# Designing a minibinder for the acetolactate synthase small subunit

The starting design is a 66-residue minibinder modelled against the acetolactate synthase small subunit from Bacillota. Every structure and binding outcome here is computed rather than measured.

Target sequence: MTIATVSDDETFEQIKKQLNRMIEVIKVIDFTDVFVRMKEILYIKVFNCSRADKAELFQIAETFKAKVIDYGKDSLLLEFVQTAIKNDAVVKLIKEEFHRIEVVRGGSVGIESISMMER

Starting design: MSEAEKKRREAEKKGLAMLRASIRAALEAKSEEEKKEIMREFNRKAEELARENPGYPGFYANDPDQ

The predicted pose of the binder on its target:
């Protein structure tokens, strides 16, 4: 029995909301008793950033819950920890708008989840 | 390129254009709540686009309410 399952109603509703958000990414694939949670680390370094470029990159980071983990005078380094599909969108978006970039993707890591809606 | 891949590519192009427009609208938003509403609307439209285009997984912003 998890602490989340025996918590008061308010805490349980918060945990249930967070679990349901996570389910929406993978529930079409497998929603029986087993999920695989997959994340991929993506680093994007953008060079030759104007002030407007930086503002847009900060908004992109906010949109995807990414972190600005380093910076220089005219450059930013972003860290994304998302599914490969979402990271694909981020890479495509940035490649279309920013010319001098560096992209490094780690392989995905995954683990068999404990059932989202049971126990 | 197959016809299915061409349709997938067109849906991707539209989805990215919508995302870019929403990001630029969010830059000009006057409040954090307006930014969240812009992204909620983007996600609704992205879901509709994915529904209309089988085989296209959809590009979504993270849930703005989290």
């Amino acid at each position: 029995m998890t602490i989340a399952t025996v918590s008061d109603d308010e805490t349980f509703e918060q945990i249930k909301k967070q679990l349901n958000r996570m389910i929406e990414v993978i529930k079409v694939i497998d929603f029986t008793d087993v999920f695989v949670r997959m994340k991929e680390i993506l680093y994007i370094k953008v060079f030759n950033c104007s002030r407007a470029d930086k503002a847009e990159l900060f908004q992109i980071a906010e949109t995807f819950k990414a972190k600005v983990i380093d910076y220089g005078k005219d450059s930013l380094l972003l860290e994304f920890v998302q599914t490969a599909i979402k990271n694909d969108a981020v890479v495509k978006l940035i490649k279309e708008e920013f010319h001098r970039i560096e992209v490094v993707r780690g392989g995905s890591v995954g683990i068999e989840s404990i059932s989202m809606m049971e126990r | 390129m197959s016809e299915a891949e061409k349709k997938r590519r067109e849906a991707e192009k539209k989805g990215l254009a919508m995302l870019r427009a929403s990001i630029r609208a969010a830059l000009e938003a006057k409040s954090e709540e307006e930014k969240k509403e812009i992204m909620r609307e983007f996600n609704r439209k992205a879901e509709e686009l994915a529904r209309e285009n089988p085989g296209y997984p959809g590009f979504y912003a993270n849930d703005p309410d989290q």

The binder's first helix lies across a largely helical site. Leu16, Leu19, Ile23 and Leu27 cover a patch that includes target Ala55, Ile60, Phe64 and Leu93, while Glu12, Arg20 and Arg24 form salt bridges. The second helix meets target Gln59, Glu62 and Thr63, and the closing loop rests near target Phe64, Lys65 and Ile85.

Target residues are always labelled as such, and all others belong to the binder. Each candidate is built from and compared with the current lead, initially the starting design.

## Leu19→Asp, Arg24→Pro and Leu27→Pro

Leu19 rests on target Phe64 and Leu93, Arg24 pairs with target Glu56 and Glu97, and Leu27 covers target Ala55, Glu56 and Gln59. For predicted binding, is this candidate an upgrade or a downgrade?

Prediction: A large downgrade, with no reliable placement on the target. A charge in the hydrophobic patch and two helix-breaking prolines are all plausible causes.

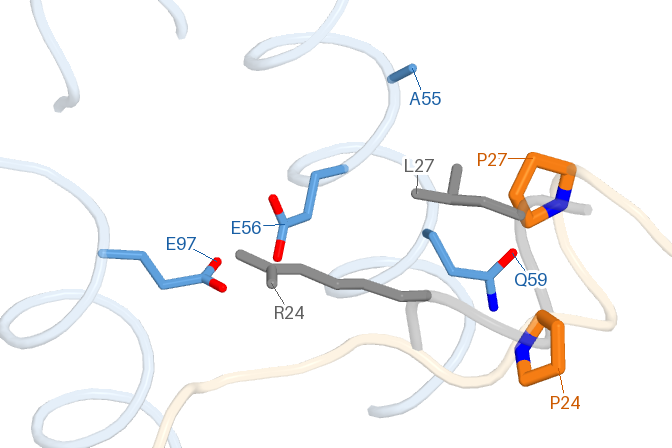
Arg24→Pro and Leu27→Pro overlaid on the earlier pose near target Ala55, Glu56, Gln59 and Glu97, with old side chains gray, new ones orange and target residues blue. These views use one predicted model apiece and draw its polar contacts as dashes; only those that persist from model to model count as bonds in the text.

## Glu12→Val and Gln66→Arg

Glu12 forms a salt bridge with target Lys92, and Gln66 a backbone hydrogen bond with target Lys65. Is this candidate expected to keep, gain or lose binding?

Prediction: Likely to lose a great deal. Its position becomes uncertain, perhaps because valine cannot pair with lysine or because arginine brings positive charges together.

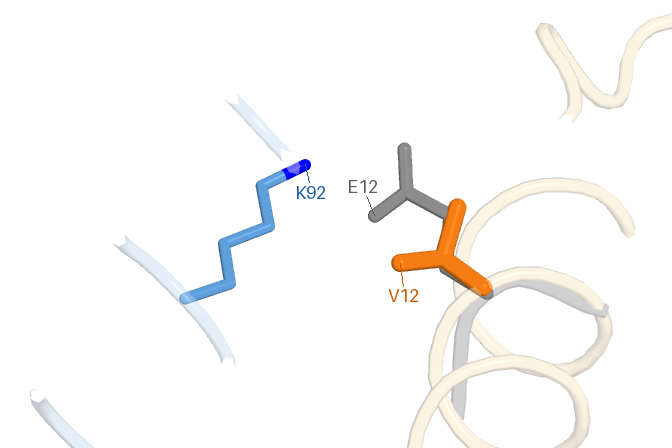
Glu12→Val overlaid on the earlier pose beside target Lys92.

## Arg20→Lys, Tyr60→Phe and Asn62→Pro

Arg20 contacts target Leu93, Glu96 and Glu97, and Tyr60 grazes target Phe64 and Lys86. Asn62 touches target Phe64 and Lys65 and hydrogen-bonds to target Thr63 and Lys86. Should this candidate bind less or more avidly in the model?

Prediction: More avidly, and it becomes the current lead. Lys20 touches target Glu97, Phe60 stays peripheral, Pro62 nestles against target Phe64, Lys65 and Lys86, and Ile23 reaches target Thr63. Proline may steady the loop, though this comparison cannot apportion credit.

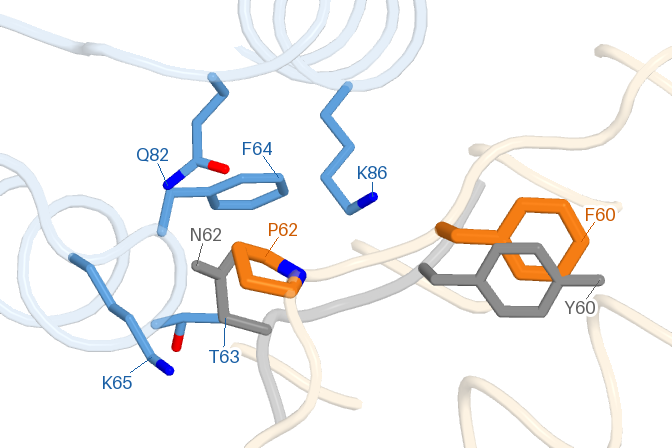
Asn62→Pro and Tyr60→Phe with target Thr63, Phe64, Lys65 and Lys86.

## Glu32→Trp and Ala61→Tyr

Glu32 sits near the like charge of target Glu62, and Ala61 skims target Thr63, Phe64 and Lys86. Is the modelled result an upgrade or a downgrade?

Prediction: A steep downgrade, without a dependable binding position. Either bulky ring may crowd the interface, outweighing any relief from repulsion.

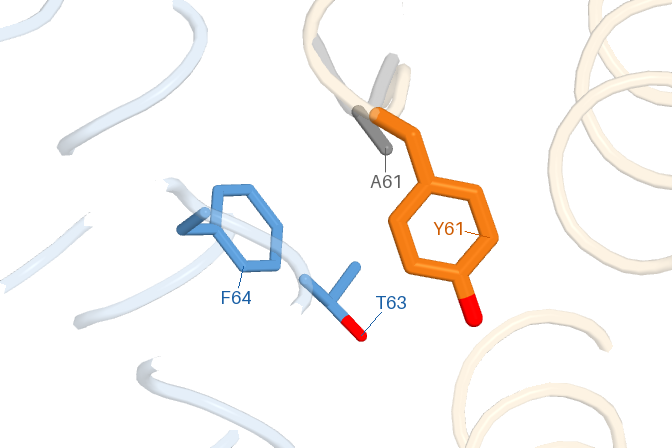
Ala61→Tyr overlaid on the earlier pose near target Thr63 and Phe64.

## Glu12→Asp, Leu19→Phe and Phe59→Ile

Glu12 pairs with target Lys92, Leu19 meets target Phe64 and Leu93, and Phe59 leans on target Ala89 and Lys92. Would you expect binding to be kept, gained or lost?

Prediction: Likely lost, by a wide margin, and no clear arrangement emerges. Each substitution preserves charge or hydrophobicity, suggesting that length or shape matters at one or more of these positions.

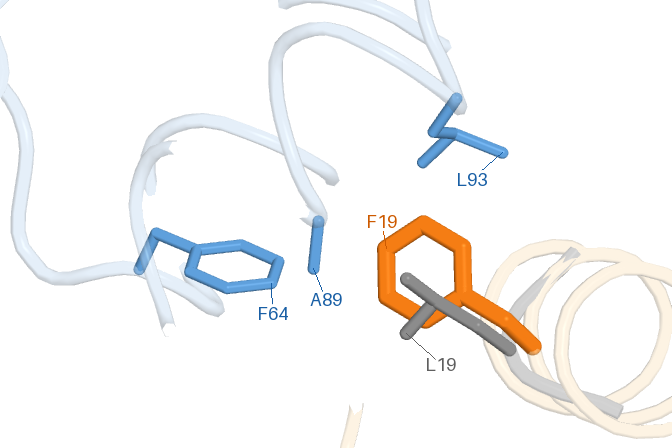
Leu19→Phe overlaid on the earlier pose among target Phe64, Ala89 and Leu93.

## Leu27→Met and Ala61→Val

Leu27 touches target Ala55 and Gln59, while Ala61 hardly reaches target Thr63, Phe64 and Lys86. Is this candidate predicted to bind less or more avidly?

Prediction: More avidly, so both substitutions are carried forward. Met27 adds contact with target Glu56, and Val61 settles against target Thr63 and Phe64. Either modest extension may fill spare room.

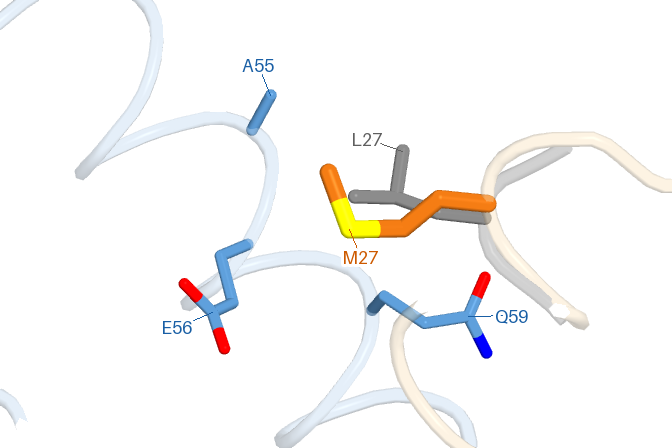
Leu27→Met with target Ala55, Glu56 and Gln59.

## Glu12→Gln, Leu19→Val and Pro62→Ser

Glu12 pairs with target Lys92, Leu19 covers target Phe64 and Leu93, and Pro62 contacts target Phe64, Lys65, Gln82 and Lys86. For computed binding, is this an upgrade or a downgrade?

Prediction: A major downgrade, leaving the complex poorly defined. The lost charge, shorter hydrophobic side chain and looser loop could each contribute.

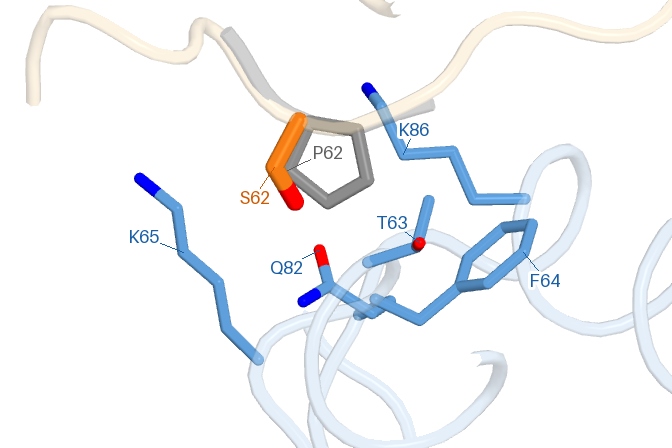
Pro62→Ser overlaid on the earlier pose near target Phe64, Lys65, Gln82 and Lys86.

## Leu16→Ile, Glu32→Ile and Met39→Gln

Leu16 lies against target Lys92 and Leu93, Glu32 near target Glu62, and Met39 on target Thr63. Is the candidate expected to keep, gain or lose binding?

Prediction: Likely to keep it, and the current lead stays. Ile16 retains only target Lys92, Ile32 makes no lasting contact, and Gln39 still meets target Thr63. Glu12 loses its packing against target Lys92. These positions may be tolerant, or reduced repulsion may offset poorer packing.

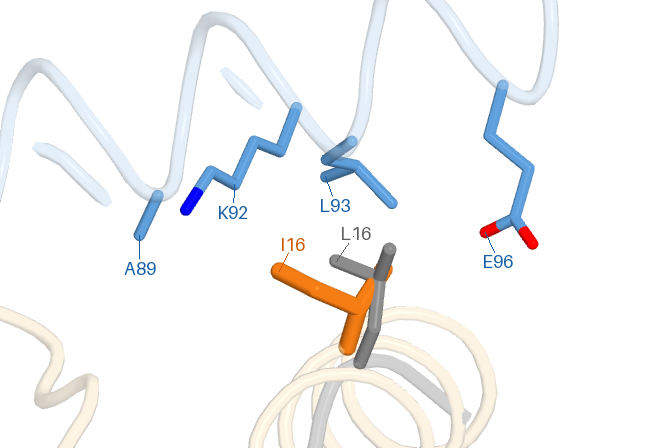
Leu16→Ile with target Ala89, Lys92, Leu93 and Glu96.

## Pro62→Gly

Pro62 sits against target Phe64, Lys65, Gln82 and Lys86. With glycine there, is the design predicted to bind less or more avidly?

Prediction: Far less avidly, with no trustworthy placement. Glycine removes both the ring's contact surface and its restraint on the backbone, and either loss could explain this.

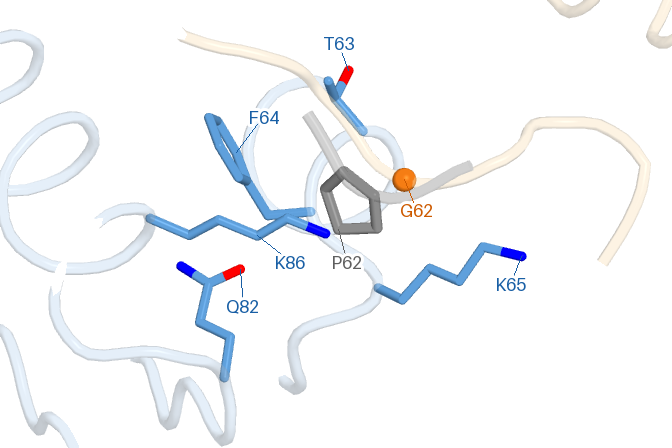
Pro62→Gly with target Phe64, Lys65, Gln82 and Lys86.

## Phe60→His

Phe60 only brushes target Phe64 and Lys86. Is histidine a predicted upgrade or downgrade?

Prediction: An upgrade, and this candidate becomes the current lead. His60 remains just as peripheral, while Pro57 regains contact with target Ile85. The histidine's own contacts do not explain the gain, which may come through loop shape.

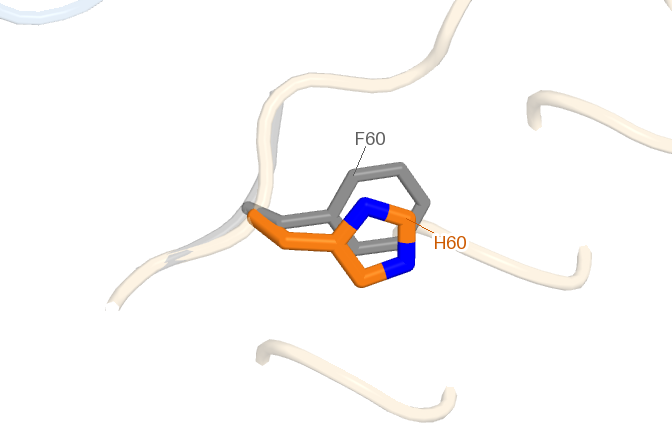
Phe60→His, with no target residue near enough to draw.

## Lys20→Val

Lys20 lies along target Leu93 and forms a salt bridge with target Glu97. Should we expect valine to keep, gain or lose binding?

Prediction: Likely to lose heavily, with the binder's position unresolved. Short, uncharged valine probably cannot replace a side chain that both crosses a hydrophobic surface and reaches an acid.

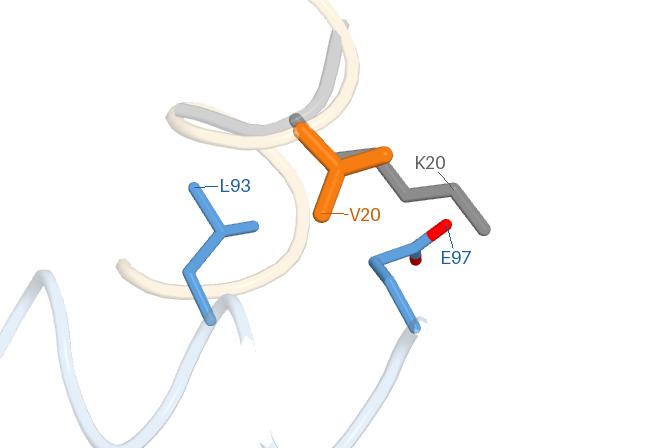
Lys20→Val overlaid on the earlier pose beside target Leu93 and Glu97.

## Lys20→Leu, Ala26→Leu and His60→Phe

Lys20 engages target Leu93 and Glu97, Ala26 touches target Gln59, and His60 grazes target Phe64 and Lys86. Is modelled binding less or more avid after these substitutions?

Prediction: Much less avid, and no convincing complex forms. Losing the charge at position 20 is one possible cause, but the added bulk at 26 and the reversion at 60 cannot be separated from it.

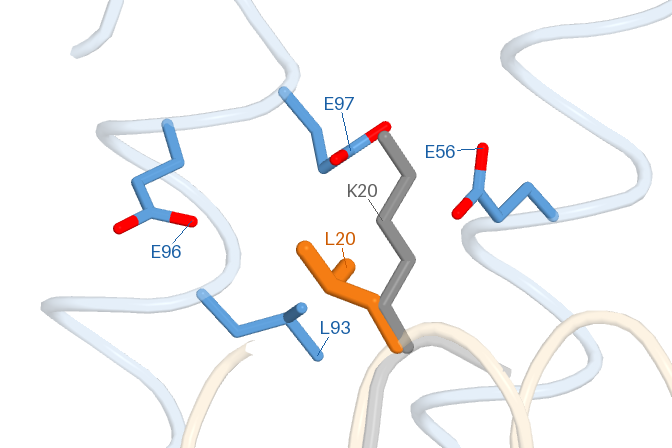
Lys20→Leu overlaid on the earlier pose near target Glu56, Leu93, Glu96 and Glu97.

## Met18→Ile and Arg24→Lys

Met18 has no persistent target contact, whereas Arg24 bridges target Glu56 and Glu97. For predicted binding, is this an upgrade or a downgrade?

Prediction: Neither; it is a sideways move and is not adopted. Ile18 stays uninvolved and Lys24 pairs only with target Glu56. Lys20 gains a salt bridge to target Glu96, while Pro57 and Phe59 release target Ile85 and Lys92, respectively. Keeping a positive charge at 24 may be enough.

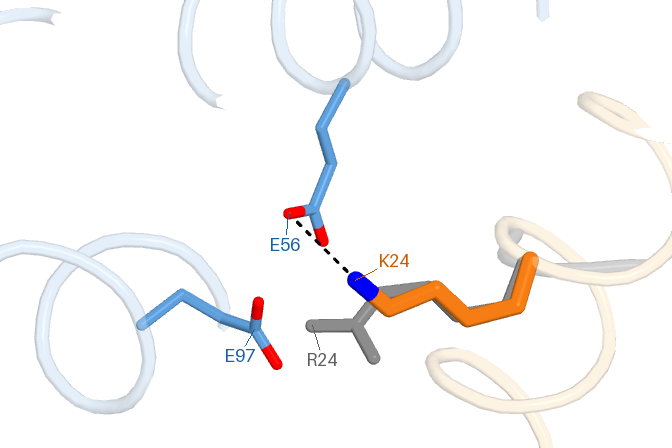
Arg24→Lys with target Glu56 and Glu97.

## Ala26→Leu

The methyl group of Ala26 rests on target Gln59. Is leucine alone expected to keep, gain or lose binding?

Prediction: Likely to lose a lot. Leu26 touches target Gln59 and Thr63, but Lys35 loses its hydrogen bond to the former and Met39 its contact with the latter. Glu12 also stops packing against target Lys92. The larger side chain seems to displace its neighbours.

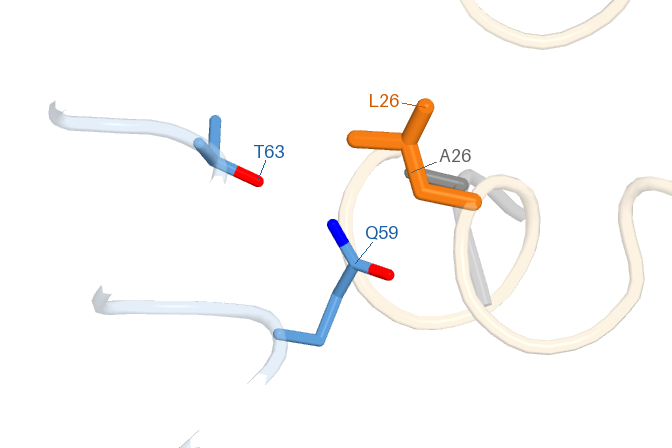
Ala26→Leu with target Gln59 and Thr63.

## Pro62→Ile

Pro62 fits against target Phe64, Lys65 and Lys86. Would you predict less or more avid binding with isoleucine?

Prediction: Far less avid. Ile62 touches target Thr63 and Lys65 and makes a backbone hydrogen bond with the former. The binder shifts, moving Phe59 off target Lys92 and onto target Phe64 and Lys86. Hydrophobicity alone apparently cannot replace proline's geometry.

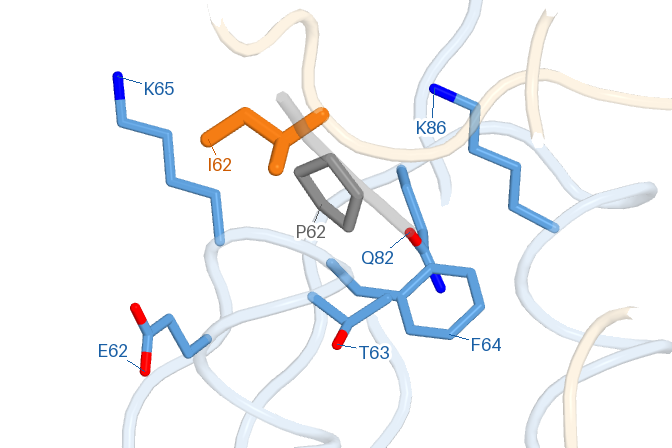
Pro62→Ile with target Thr63, Phe64, Lys65 and Lys86.

## Arg24→Asn and Pro57→Leu

Arg24 pairs with target Glu56 and Glu97, and Pro57 rests on target Ile85. Is this candidate a computed upgrade or downgrade?

Prediction: A downgrade. Asn24 finds no stable partner, and Leu57 merely skims target Ile26 and Asp30. The missing salt bridges, the lost loop contact or both are probably responsible.

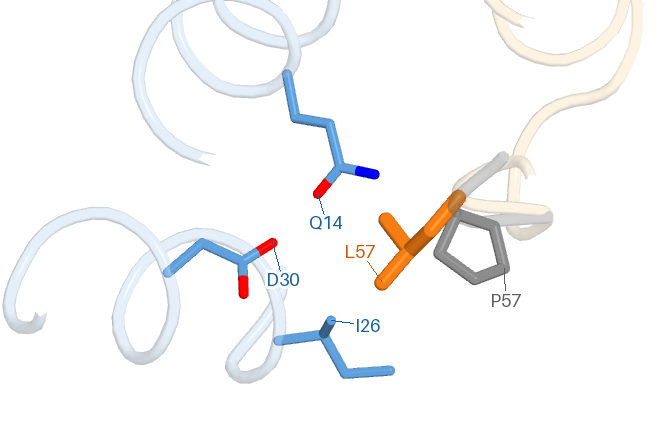
Pro57→Leu near target Gln14, Ile26 and Asp30, with the old binder overlaid on the new pose.

## Pro62→Lys

Pro62 adjoins target Phe64, Lys65 and Lys86. With lysine there, is binding expected to hold, rise or fall?

Prediction: Likely to fall sharply. Lys62 touches target Lys65 and hydrogen-bonds to target Thr63 through the backbone. The binder moves, Ile23 leaves target Thr63, and Arg24 parts from target Glu56. Lost rigidity is a likely cause, perhaps compounded by repulsion from the target's lysines.

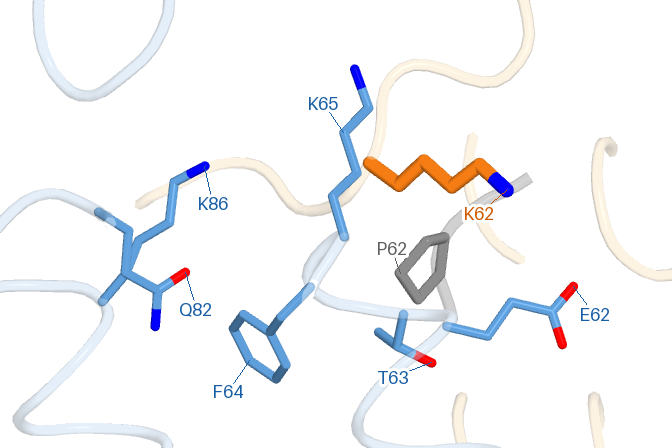
Pro62→Lys with target Thr63, Phe64, Lys65 and Lys86.

## Lys13→Leu, Ala26→Ser and His60→Phe

Lys13 lacks a regular target partner, Ala26 meets target Gln59, and His60 brushes target Phe64 and Lys86. Is this candidate modelled to bind less or more avidly?

Prediction: Less avidly. Contacts at all three positions are unchanged, but Pro57 leaves target Ile85. This mirrors the earlier Phe60→His result and suggests the reversion contributes, although the other substitutions may too.

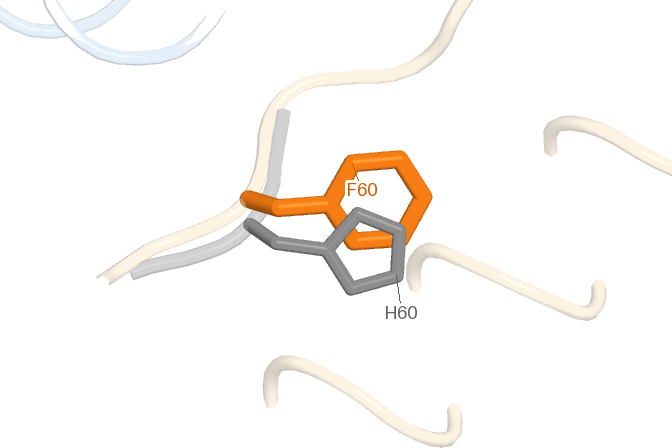
His60→Phe, with no target residue within drawing distance.

## Pro62→Asn

This substitution restores the starting residue where Pro62 meets target Phe64, Lys65 and Lys86. For predicted binding, is it an upgrade or a downgrade?

Prediction: A downgrade. Asn62 recovers the backbone hydrogen bond with target Thr63 but packs only against target Lys65. Among other rearrangements, Ile23 loses target Thr63 and Lys35 its bond to target Gln59. Proline's shape appears to be worth more than the hydrogen bond.

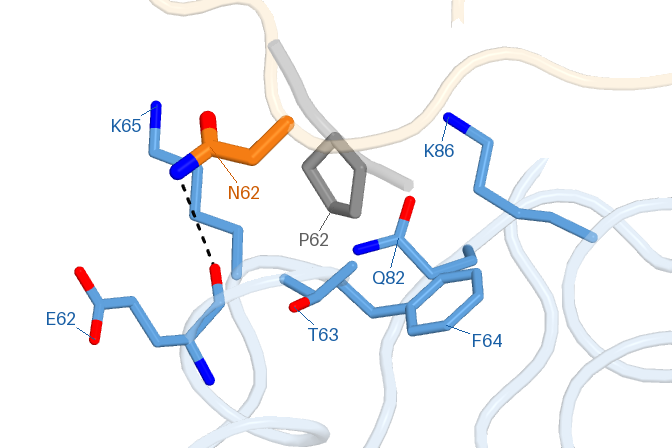
Pro62→Asn with target Thr63, Phe64, Lys65 and Lys86.

## What this target wants from a binder

The best design carries Arg20→Lys, Leu27→Met, Tyr60→His (by way of phenylalanine), Ala61→Val and Asn62→Pro. It is predicted to bind far better than the start, with a confidently modelled interface.

Final design: MSEAEKKRREAEKKGLAMLKASIRAAMEAKSEEEKKEIMREFNRKAEELARENPGYPGFHVPDPDQ

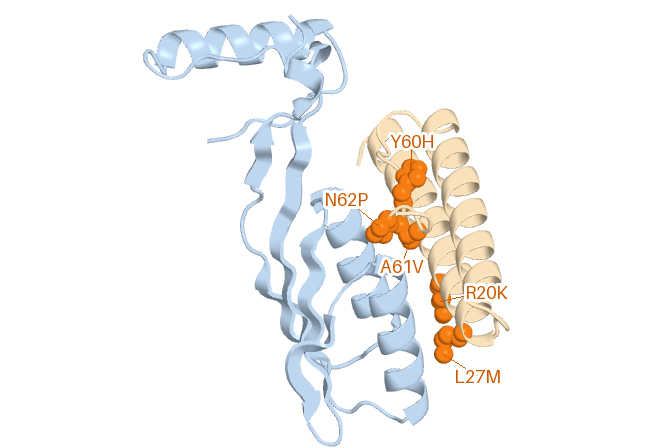
The whole final complex, with the target pale blue, the binder pale orange and side chains that differ from the start as orange spheres.

The predictions favor a helix whose hydrophobic face, here Leu19, Ile23 and Met27, spans target Leu93, Phe64, Ile60 and Ala55. Complementary charges border it: long, positive side chains at 20 and 24 for target Glu97 and Glu56, Lys35 for target Glu62, and Glu12 for target Lys92. Every candidate altering Glu12 or Leu19 fares much worse, though neither is tested alone. Position 26 appears to need a small residue.

In the loop, the clearest preference is proline at 62, which outperforms glycine, isoleucine, lysine and asparagine in single substitutions. Histidine is favored over phenylalanine at 60 despite little direct contact, while Pro57, Phe59 and Val61 supply hydrophobic packing.

The predictions argue against replacing Pro62, putting a bulky residue at 26 or trading Lys20 for a hydrophobic one. With less certainty, because those substitutions come in groups, they also discourage prolines in the first helix, a charge at 19 and large rings at 32 or 61.